Side-chain variation in an antibody Fv modelled against a bacterial PIN domain-containing protein

The target was a bacterial PIN domain-containing protein with the sequence: MSKFVVDASAFLAYLRDEQGADIVENALINGCYISIINWVEVLSKIVDLGENPEEIIQKLKNEGILGNILIIIDCNEEDAITIALLRALTKSVGLSLGDRACLALGKRLNIPVLTADKIWSSLSVGVAITVIR

The starting Fv, numbered sequentially along each chain, was: VH: EVQLVQSGAEVKKPGSSVKVSCKASGGRYSNGRISWVRQAPGQGLEWMGAIDTSTKLANYAQKFQGRVTITADESTSTAYMELSSLRSEDTAVYYCARSGILLGSLSYWGQGTLVTVSS VL: NFMLTQPHSVSESPGKTVTISCTRSSGDIGIASVQWYQQRPGSAPTTVIYENNKRPSGVPDRFSGSIDSSSNSASLTISGLKTEDEADYYCQSSTSSDKYLIFGGGTKLTVL

Co-folded model of the target and the binder:
């Protein structure tokens, strides 16, 4: 079974029961990674929604999700270089720093990326991209 | 896709209890919440309480505290709502509905269970 | 806790635009997300707006949602009104600390 690097949009779709949440859940069962940069985006959205991020983190740990089937990966110097280089390849669609961090992690681990953003399907950036919806 | 199927209609006498079941299918029972919402004839929606399907911790609207018990059985993917000390004003359609880990939208609703309380 | 107040009924002609209000009695409307549900007679509610202004897949873009902190309210707007839009509409929010769900009283939309 293939592993995935998930971006914030995919993991948020899982947390919110959005279209494609079942695809993300199936990927999580087989093991997923998320860049620390994308994790910040997830926590930031939780705060924007008026939820308590510490409570959500504890729930995800108790469920065996966070720290087990979803592993947070630090962004390192190799990633910084890849993120910078991806700027030119993704300029036409305007990917954020966080989006490029997700792609960089996928490239570093040689693992496909899972996203809810359909615009990513047009990218040719040296890592396989799967869109959940 | 999650489907919620509830138990059938019930007719109850005042003072008795009713227990309504809500069975989830489609693989998304855990890692969310099941809420119970009732609707008296011609009236609006009224939230009664919810249960976290993994921790089994329930919380209740103050109006129902002490009369309602919400439980879940993960092995059968079924949540239950039991309302005791029934009165005629408890006559309503009772819905179960699922939300994800983040609170907000009740994304999936059961078909509703009519409970009629009459002497 | 707080209350969400909706008009009891609204009516409008096909092709026109209707706005249904949802006023929060205490605390800022923006502190928690607002959902909108449509309920046709004999059916369970379905979501038409979540997180203030997002549409689930399959909901037409003529449905839109907004919040307004100055009036402490949320609004559901349906443009290009169609006869199939005739239904009851409920707003819903939650308490941030206790995770209780609060529904508005509901609005009957009649399309004449």
């Amino acid at each position: 079974m293939s592993k995935f690097v998930v971006d914030a949009s995919a993991f948020l779709a899982y947390l919110r029961d959005e279209q494609g949440a079942d695809i993300v859940e199936n990927a999580l069962i087989n093991g997923c990674y998320i860049s620390i940069i994308n994790w910040v985006e997830v926590l930031s959205k939780i705060v924007d929604l008026g939820e308590n991020p510490e409570e959500i983190i504890q729930k995800l740990k108790n469920e065996g999700i966070l720290g087990n089937i979803l592993i947070i990966i630090d962004c390192n110097e190799e990633d910084a270089i890849t993120i910078a280089l991806l700027r030119a390849l993704t300029k036409s669609v305007g990917l954020s720093l966080g989006d490029r961090a997700c792609l960089a992690l996928g490239k570093r681990l040689n693992i496909p990326v899972l996203t809810a953003d359909k615009i990513w399907s047009s990218l040719s950036v040296g890592v396989a991209i799967t869109v959940i919806r | 896709e999650v489907q919620l199927v509830q138990s059938g209609a019930e007719v109850k006498k005042p003072g008795s209890s009713v227990k309504v079941s809500c069975k989830a299918s489609g693989g998304r029972y855990s890692n969310g919440r099941i809420s119970w919402v009732r609707q008296a004839p011609g009236q609006g929606l009224e939230w009664m309480g919810a249960i976290d399907t993994s921790t089994k911790l329930a919380n209740y609207a103050q109006k129902f505290q002490g009369r309602v018990t919400i439980t879940a059985d993960e092995s059968t993917s079924t949540a239950y709502m039991e309302l005791s000390s029934l009165r005629s004003e408890d006559t309503a359609v009772y819905y179960c509905a699922r939300s994800g880990i983040l609170l907000g939208s009740l994304s999936y609703w059961g078909q509703g269970t009519l409970v009629t309380v009459s002497s | 806790n707080f209350m969400l107040t909706q008009p009891h009924s609204v009516s409008e002609s096909p092709g026109k635009t209707v706005t249904i209000s949802c006023t929060r009695s205490s605390g800022d409307i923006g502190i928690a997300s607002v959902q909108w549900y449509q309920q046709r007679p004999g059916s369970a509610p379905t979501t038409v707006i979540y997180e203030n202004n997002k549409r689930p897949s399959g909901v037409p873009d003529r449905f839109s949602g907004s919040i307004d902190s100055s009036s402490n309210s949320a609004s559901l707007t349906i443009s290009g009104l169609k006869t199939e839009d005739e239904a009851d509409y409920y707003c819903q929010s939650s308490t941030s600390s206790d995770k209780y769900l609060i529904f508005g009283g509901g609005t009957k939309l009649t399309v004449l």

All structures were computed, and every effect on binding was judged from the predicted interface rather than measured.

The first round combined heavy-chain Ser54Arg and Arg98Lys. Ser54 had hydrogen-bonded to target Lys59 and Glu63, and Arg98 had rested against target Asp17 in a salt bridge. The pair was judged a loss for predicted binding and was dropped. Arg54 paired with Glu63 but gave up the bond to Lys59, while Lys98 kept the bridge without the packing. Either loss could have contributed.

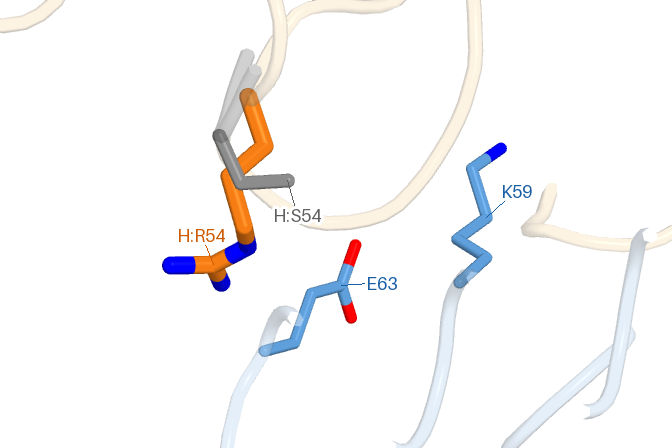
Heavy-chain Ser54Arg beside target Lys59 and Glu63, with the old side chain gray, the new one orange and target residues blue. These views use one predicted model apiece and draw its polar contacts as dashes; the description keeps to bonds found in a majority of the models.

Round two tested light-chain Ile31Gly, where isoleucine had only grazed target Leu49 and Gly50. Predicted affinity stood above that of the starting design, and the variant became the baseline. Gly31 barely reached Gly50, while heavy-chain Ser107 gained a hydrogen bond to target Asp17. The local contacts did not explain the gain.

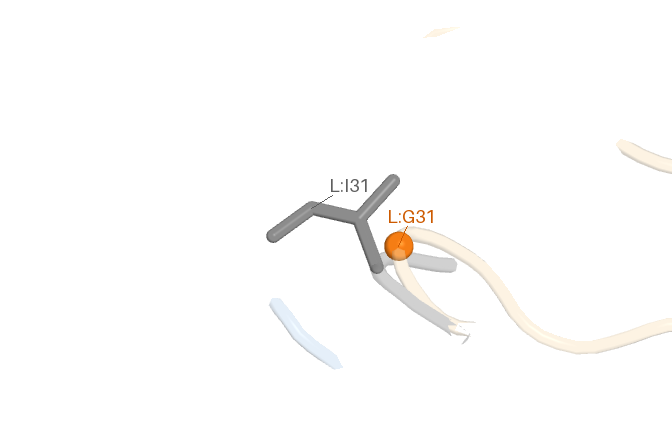
Light-chain Ile31Gly, with no target residue near enough to draw.

Round three paired heavy-chain Leu102Phe with light-chain Tyr50Leu. Leu102 had nestled against target Leu15, Ile46 and Ile56, and Tyr50 had hydrogen-bonded to target Glu18. The changes greatly weakened predicted binding and were rejected. The complex could not be modelled reliably. Phenylalanine may have crowded the hydrophobic patch, although removing the tyrosine hydroxyl could also have mattered.

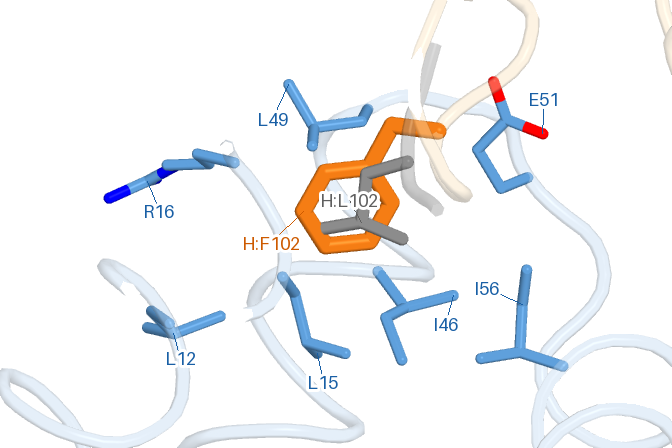
Heavy-chain Leu102Phe among target Leu15, Ile46, Leu49 and Ile56.

Round four introduced heavy-chain Ile101Met and light-chain Ser94Tyr. Ile101 had lain against target Tyr14, Leu15 and Lys59, whereas Ser94 had no consistent partner. As a result of the pair, predicted affinity was gained, and both were carried forward. Met101 exchanged Tyr14 for target Leu60, while light-chain Tyr94 and Ser96 hydrogen-bonded to the target backbone at Leu49 and Gly50, respectively. Tyrosine's longer reach plausibly helped, but neither change was tested alone.

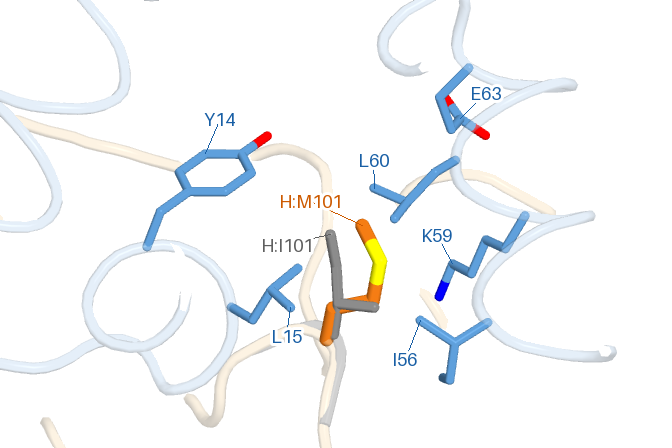
Heavy-chain Ile101Met near target Tyr14, Leu15, Lys59 and Leu60.

Round five combined heavy-chain Arg28Val, Asp52Glu and Leu102Asn. Arg28 had formed salt bridges with target Asp17 and Glu25, Asp52 had paired with target Lys59, and Leu102 had occupied the hydrophobic patch. The set amounted to a large loss for predicted binding and was discarded. No dependable arrangement of the chains emerged. Removing a positive charge from an acidic surface and placing an amide among aliphatic side chains were both plausible causes.

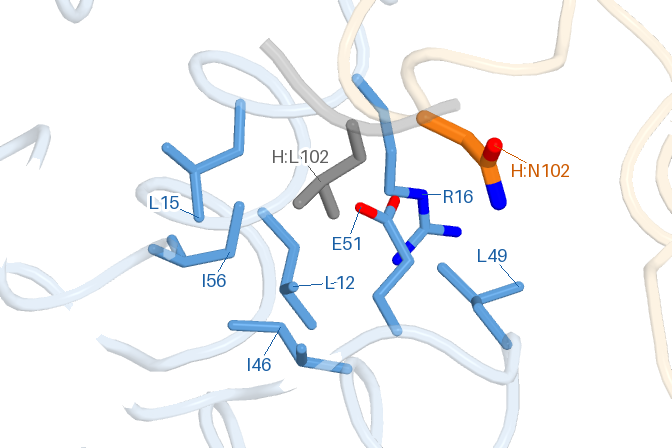
Heavy-chain Leu102Asn, laid onto the earlier design's pose, among target Leu15, Ile46 and Ile56.

Round six tested heavy-chain Arg28Ile with light-chain Tyr94Leu. Besides forming its salt bridges, Arg28 had bonded to the target backbone at Tyr14, as Tyr94 had at Leu49. Modelled affinity stood far below that of the baseline, which was retained. Ile28 touched target Tyr14 and Glu25 without polar bonds, and Leu94 merely brushed target Glu51. Aliphatic side chains cannot donate hydrogen bonds or pair with acids, which probably accounted for the decline.

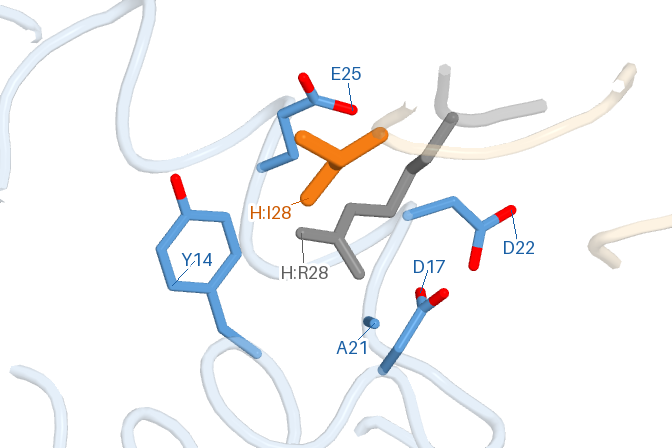
Heavy-chain Arg28Ile beside target Tyr14, Asp17, Asp22 and Glu25.

Round seven made heavy-chain Arg28Lys and Gly32Tyr. Arg28 had stretched across target Tyr14, Ala21, Asp22 and Glu25, while Gly32 had made no lasting contact. The pair improved predicted binding and entered the baseline. Lys28 covered much the same surface without the salt bridges, and Tyr32 skimmed target Asp17. The backbones of heavy-chain Tyr29 and Ser30 gained hydrogen bonds to Glu25, suggesting a better-seated loop, though either change might have been responsible.

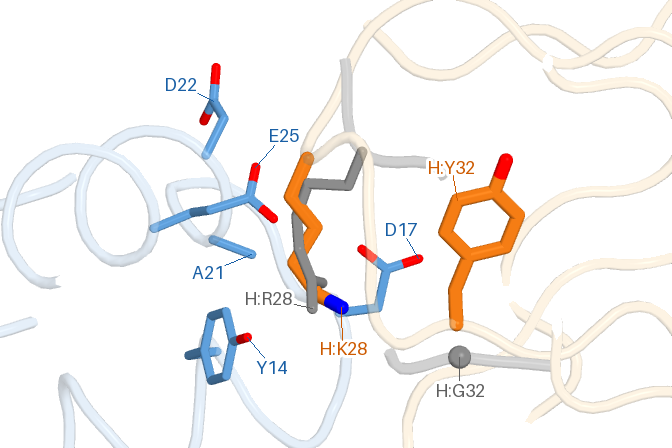
Heavy-chain Arg28Lys and Gly32Tyr with target Tyr14, Asp17, Ala21, Asp22 and Glu25.

Round eight combined heavy-chain Lys28Gly and Tyr108Phe. Lys28 had lain along the target's acidic patch of Asp17, Asp22 and Glu25, and Tyr108 had lightly touched target Asp17, Glu18 and Gln19. With these changes, computed affinity was lost, and neither was kept. Gly28 scarcely reached Glu25, and Phe108 only grazed Asp17. The lysine's extensive packing seemed the more important loss.

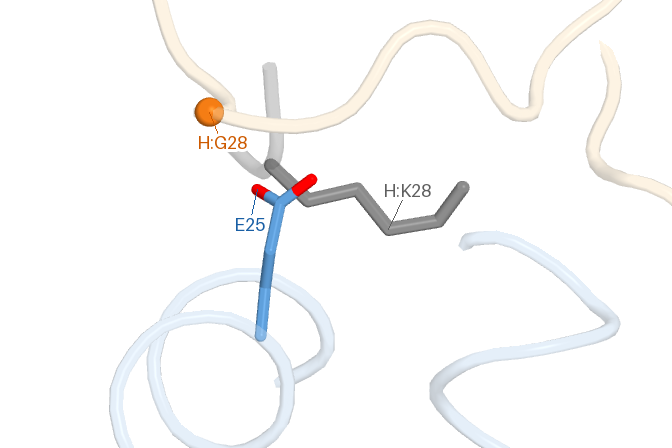
Heavy-chain Lys28Gly near target Glu25, with the old binder laid onto the new pose.

Round nine examined heavy-chain Lys28Ile alone, replacing the same contacts with the acidic patch. The change counted as a loss for predicted binding, so lysine stayed. Ile28 lay instead against target Asn26 and Ile29, and heavy-chain Ser30 lost a hydrogen bond to target Glu25. A branched, neutral side chain apparently could not substitute for a long, cationic one.

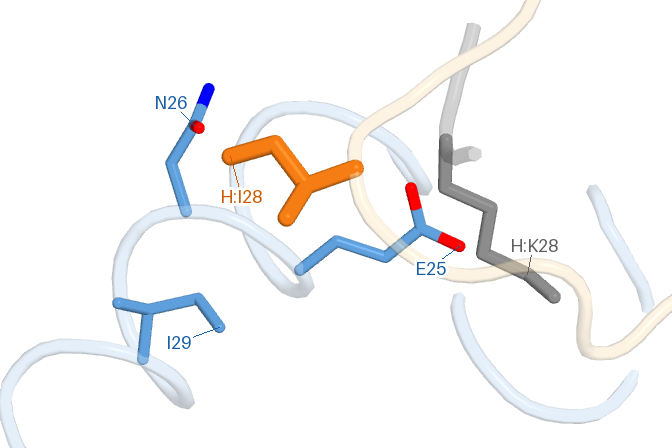
Heavy-chain Lys28Ile near target Glu25, Asn26 and Ile29, with the old binder laid onto the new pose.

Round ten brought together heavy-chain Tyr29Val and Met101Ile and light-chain Ser33Phe. Tyr29 had leaned on target Glu25 and Ile29, and Met101 on target Leu15, Lys59 and Leu60, while Ser33 had barely met target Leu49. Predicted affinity stood above that of the baseline, and all three were adopted. Val29 kept the backbone bond to Glu25, the restored Ile101 gave up Leu60, and Phe33 covered target Asp48 and Leu49. Heavy-chain Lys28 also gained a salt bridge to target Asp17 and a bond to the backbone of target Tyr14. The added aromatic packing was a plausible contributor, though its share could not be separated.

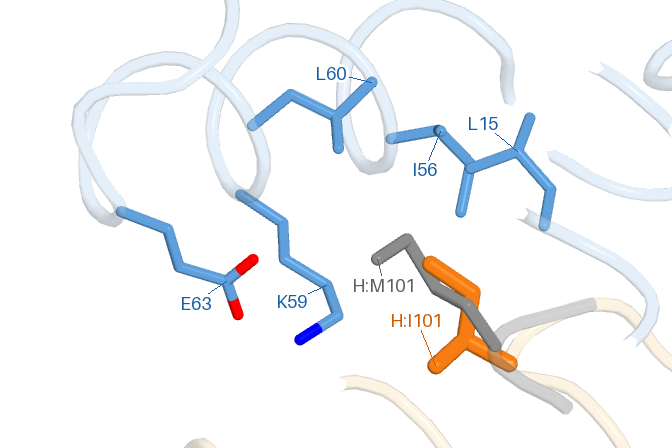
Heavy-chain Met101Ile beside target Leu15, Lys59 and Leu60.

Round eleven joined heavy-chain Lys28Ile to light-chain Thr95Asp. Lys28 had bonded to target Tyr14 and Asp17, whereas Thr95 had no regular contact. The pair sharply weakened modelled binding and was set aside. Ile28 only brushed target Asp22 and Glu25, Asp95 found no partner, and heavy-chain Asn31 lost hydrogen bonds to target Tyr14 and Lys59. Losing lysine probably mattered again, and extra negative charge may have been unwelcome near an acidic target surface.

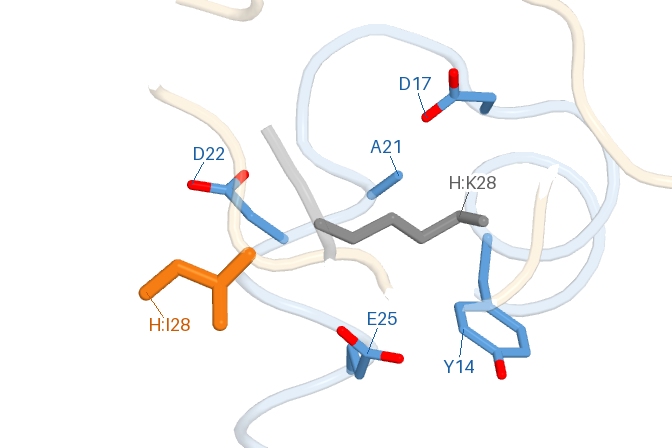
Heavy-chain Lys28Ile with target Tyr14, Asp17, Asp22 and Glu25.

Round twelve tested heavy-chain Ser54Gln and Leu103Asn. Ser54 had by then only skirted target Lys59 and Glu63, while Leu103 had rested on target Glu51 and bonded to it through its own backbone. Predicted affinity was lost as a result, and the baseline stood. Gln54 contacted Glu63, and Asn103 added hydrogen bonds to Glu51 and the backbone of target Leu49. However, heavy-chain Lys28 lost its salt bridge and light-chain Ser96 its bond to target Gly50. The new bonds may not have repaid these losses and the cost of desolvating amides.

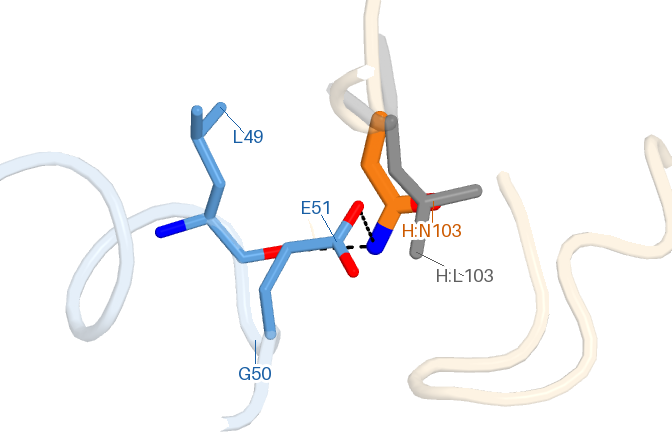
Heavy-chain Leu103Asn beside target Leu49, Gly50 and Glu51.

Round thirteen combined heavy-chain Val29Phe with light-chain Phe33Gly and Thr95Asp. Val29 had bonded through its backbone to target Glu25, Phe33 had covered target Asp48 and Leu49, and Thr95 had remained unengaged. The combination was judged a large loss for predicted binding and was dropped. None of the new residues held a stable contact, and heavy-chain Lys28 lost its packing against target Tyr14 and Asp17. Two separate parts of the interface appeared to have loosened together.

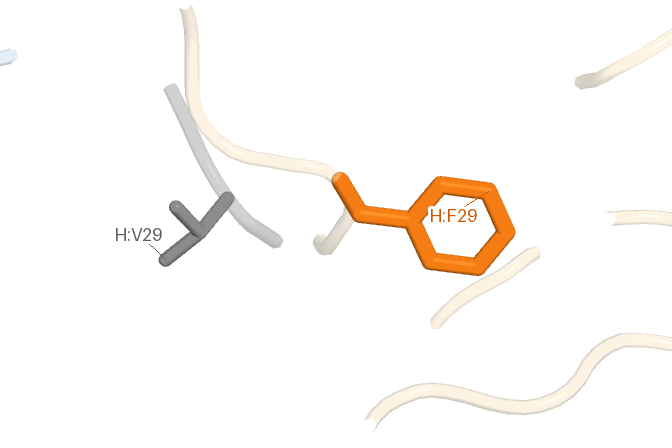
Heavy-chain Val29Phe, with the old binder laid onto the new pose and no target residue near enough to draw.

Round fourteen made heavy-chain Lys28Ile and Ser30Asn with light-chain Phe33Ala. Lys28 had spanned the acidic patch, Ser30 had hydrogen-bonded to target Glu25, and Phe33 had lain over target Asp48 and Leu49. Computed affinity stood below that of the baseline, which was kept. The backbones of heavy-chain Ile28 and Val29 bonded to target Asp22, while Asn30 barely reached Glu25 and Ala33 only grazed Leu49. The new loop contacts apparently failed to compensate for those surrendered.

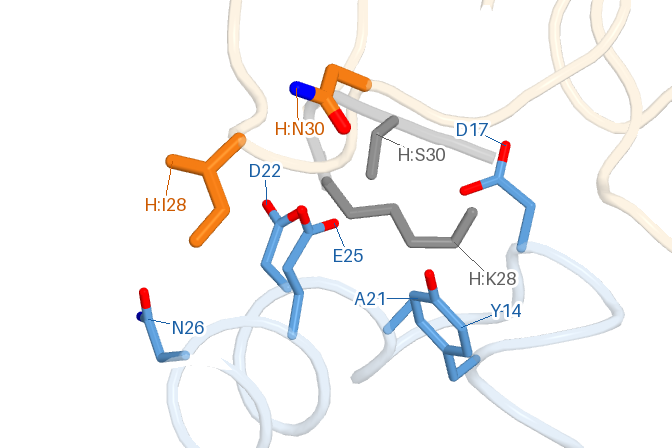
Heavy-chain Lys28Ile and Ser30Asn near target Tyr14, Asp17, Asp22, Glu25 and Asn26.

The best design overall was that of round ten, with a confidently modelled interface and predicted binding far better than at the start. It carried heavy-chain Arg28Lys, Tyr29Val and Gly32Tyr and light-chain Ile31Gly, Ser33Phe and Ser94Tyr.

Its sequence was: VH: EVQLVQSGAEVKKPGSSVKVSCKASGGKVSNYRISWVRQAPGQGLEWMGAIDTSTKLANYAQKFQGRVTITADESTSTAYMELSSLRSEDTAVYYCARSGILLGSLSYWGQGTLVTVSS VL: NFMLTQPHSVSESPGKTVTISCTRSSGDIGGAFVQWYQQRPGSAPTTVIYENNKRPSGVPDRFSGSIDSSSNSASLTISGLKTEDEADYYCQSYTSSDKYLIFGGGTKLTVL

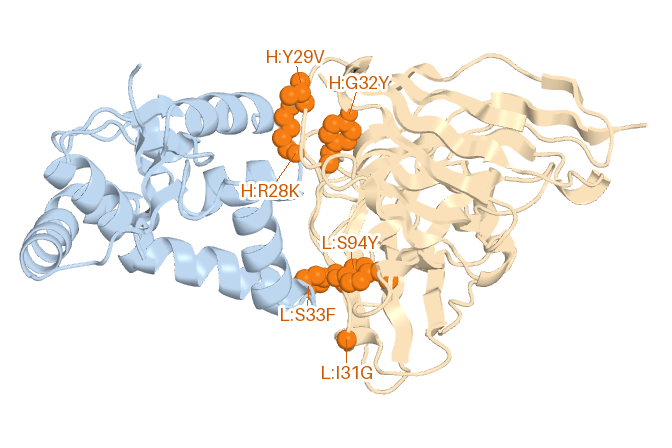
The final complex, with the target pale blue, the binder pale orange and side chains that differ from the start as orange spheres.

Taken together, the predictions favored a long, positive side chain at heavy-chain position 28, facing target Asp17, Asp22 and Glu25, with heavy-chain residues 29 and 30 hydrogen-bonding to Glu25. They favored aliphatic residues at heavy-chain positions 101 to 103, especially Leu102 against target Leu15, Ile46 and Ile56. Aromatic residues at light-chain positions 33 and 94 suited the surface around target Leu49. Salt bridges surrounded this core, linking heavy-chain Asp52 and Arg98 to target Lys59 and Asp17, light-chain Glu51 to target Arg16 and Lys45, and light-chain Lys99 to target Glu51 and Glu55.

The predictions disfavored glycine or branched aliphatic residues at heavy-chain position 28, phenylalanine or asparagine in place of heavy-chain Leu102, smaller replacements for the two light-chain aromatics, and aspartate at light-chain position 95. Of these liabilities, only heavy-chain Lys28Ile was tested alone, so the rest remained inferences from combined changes.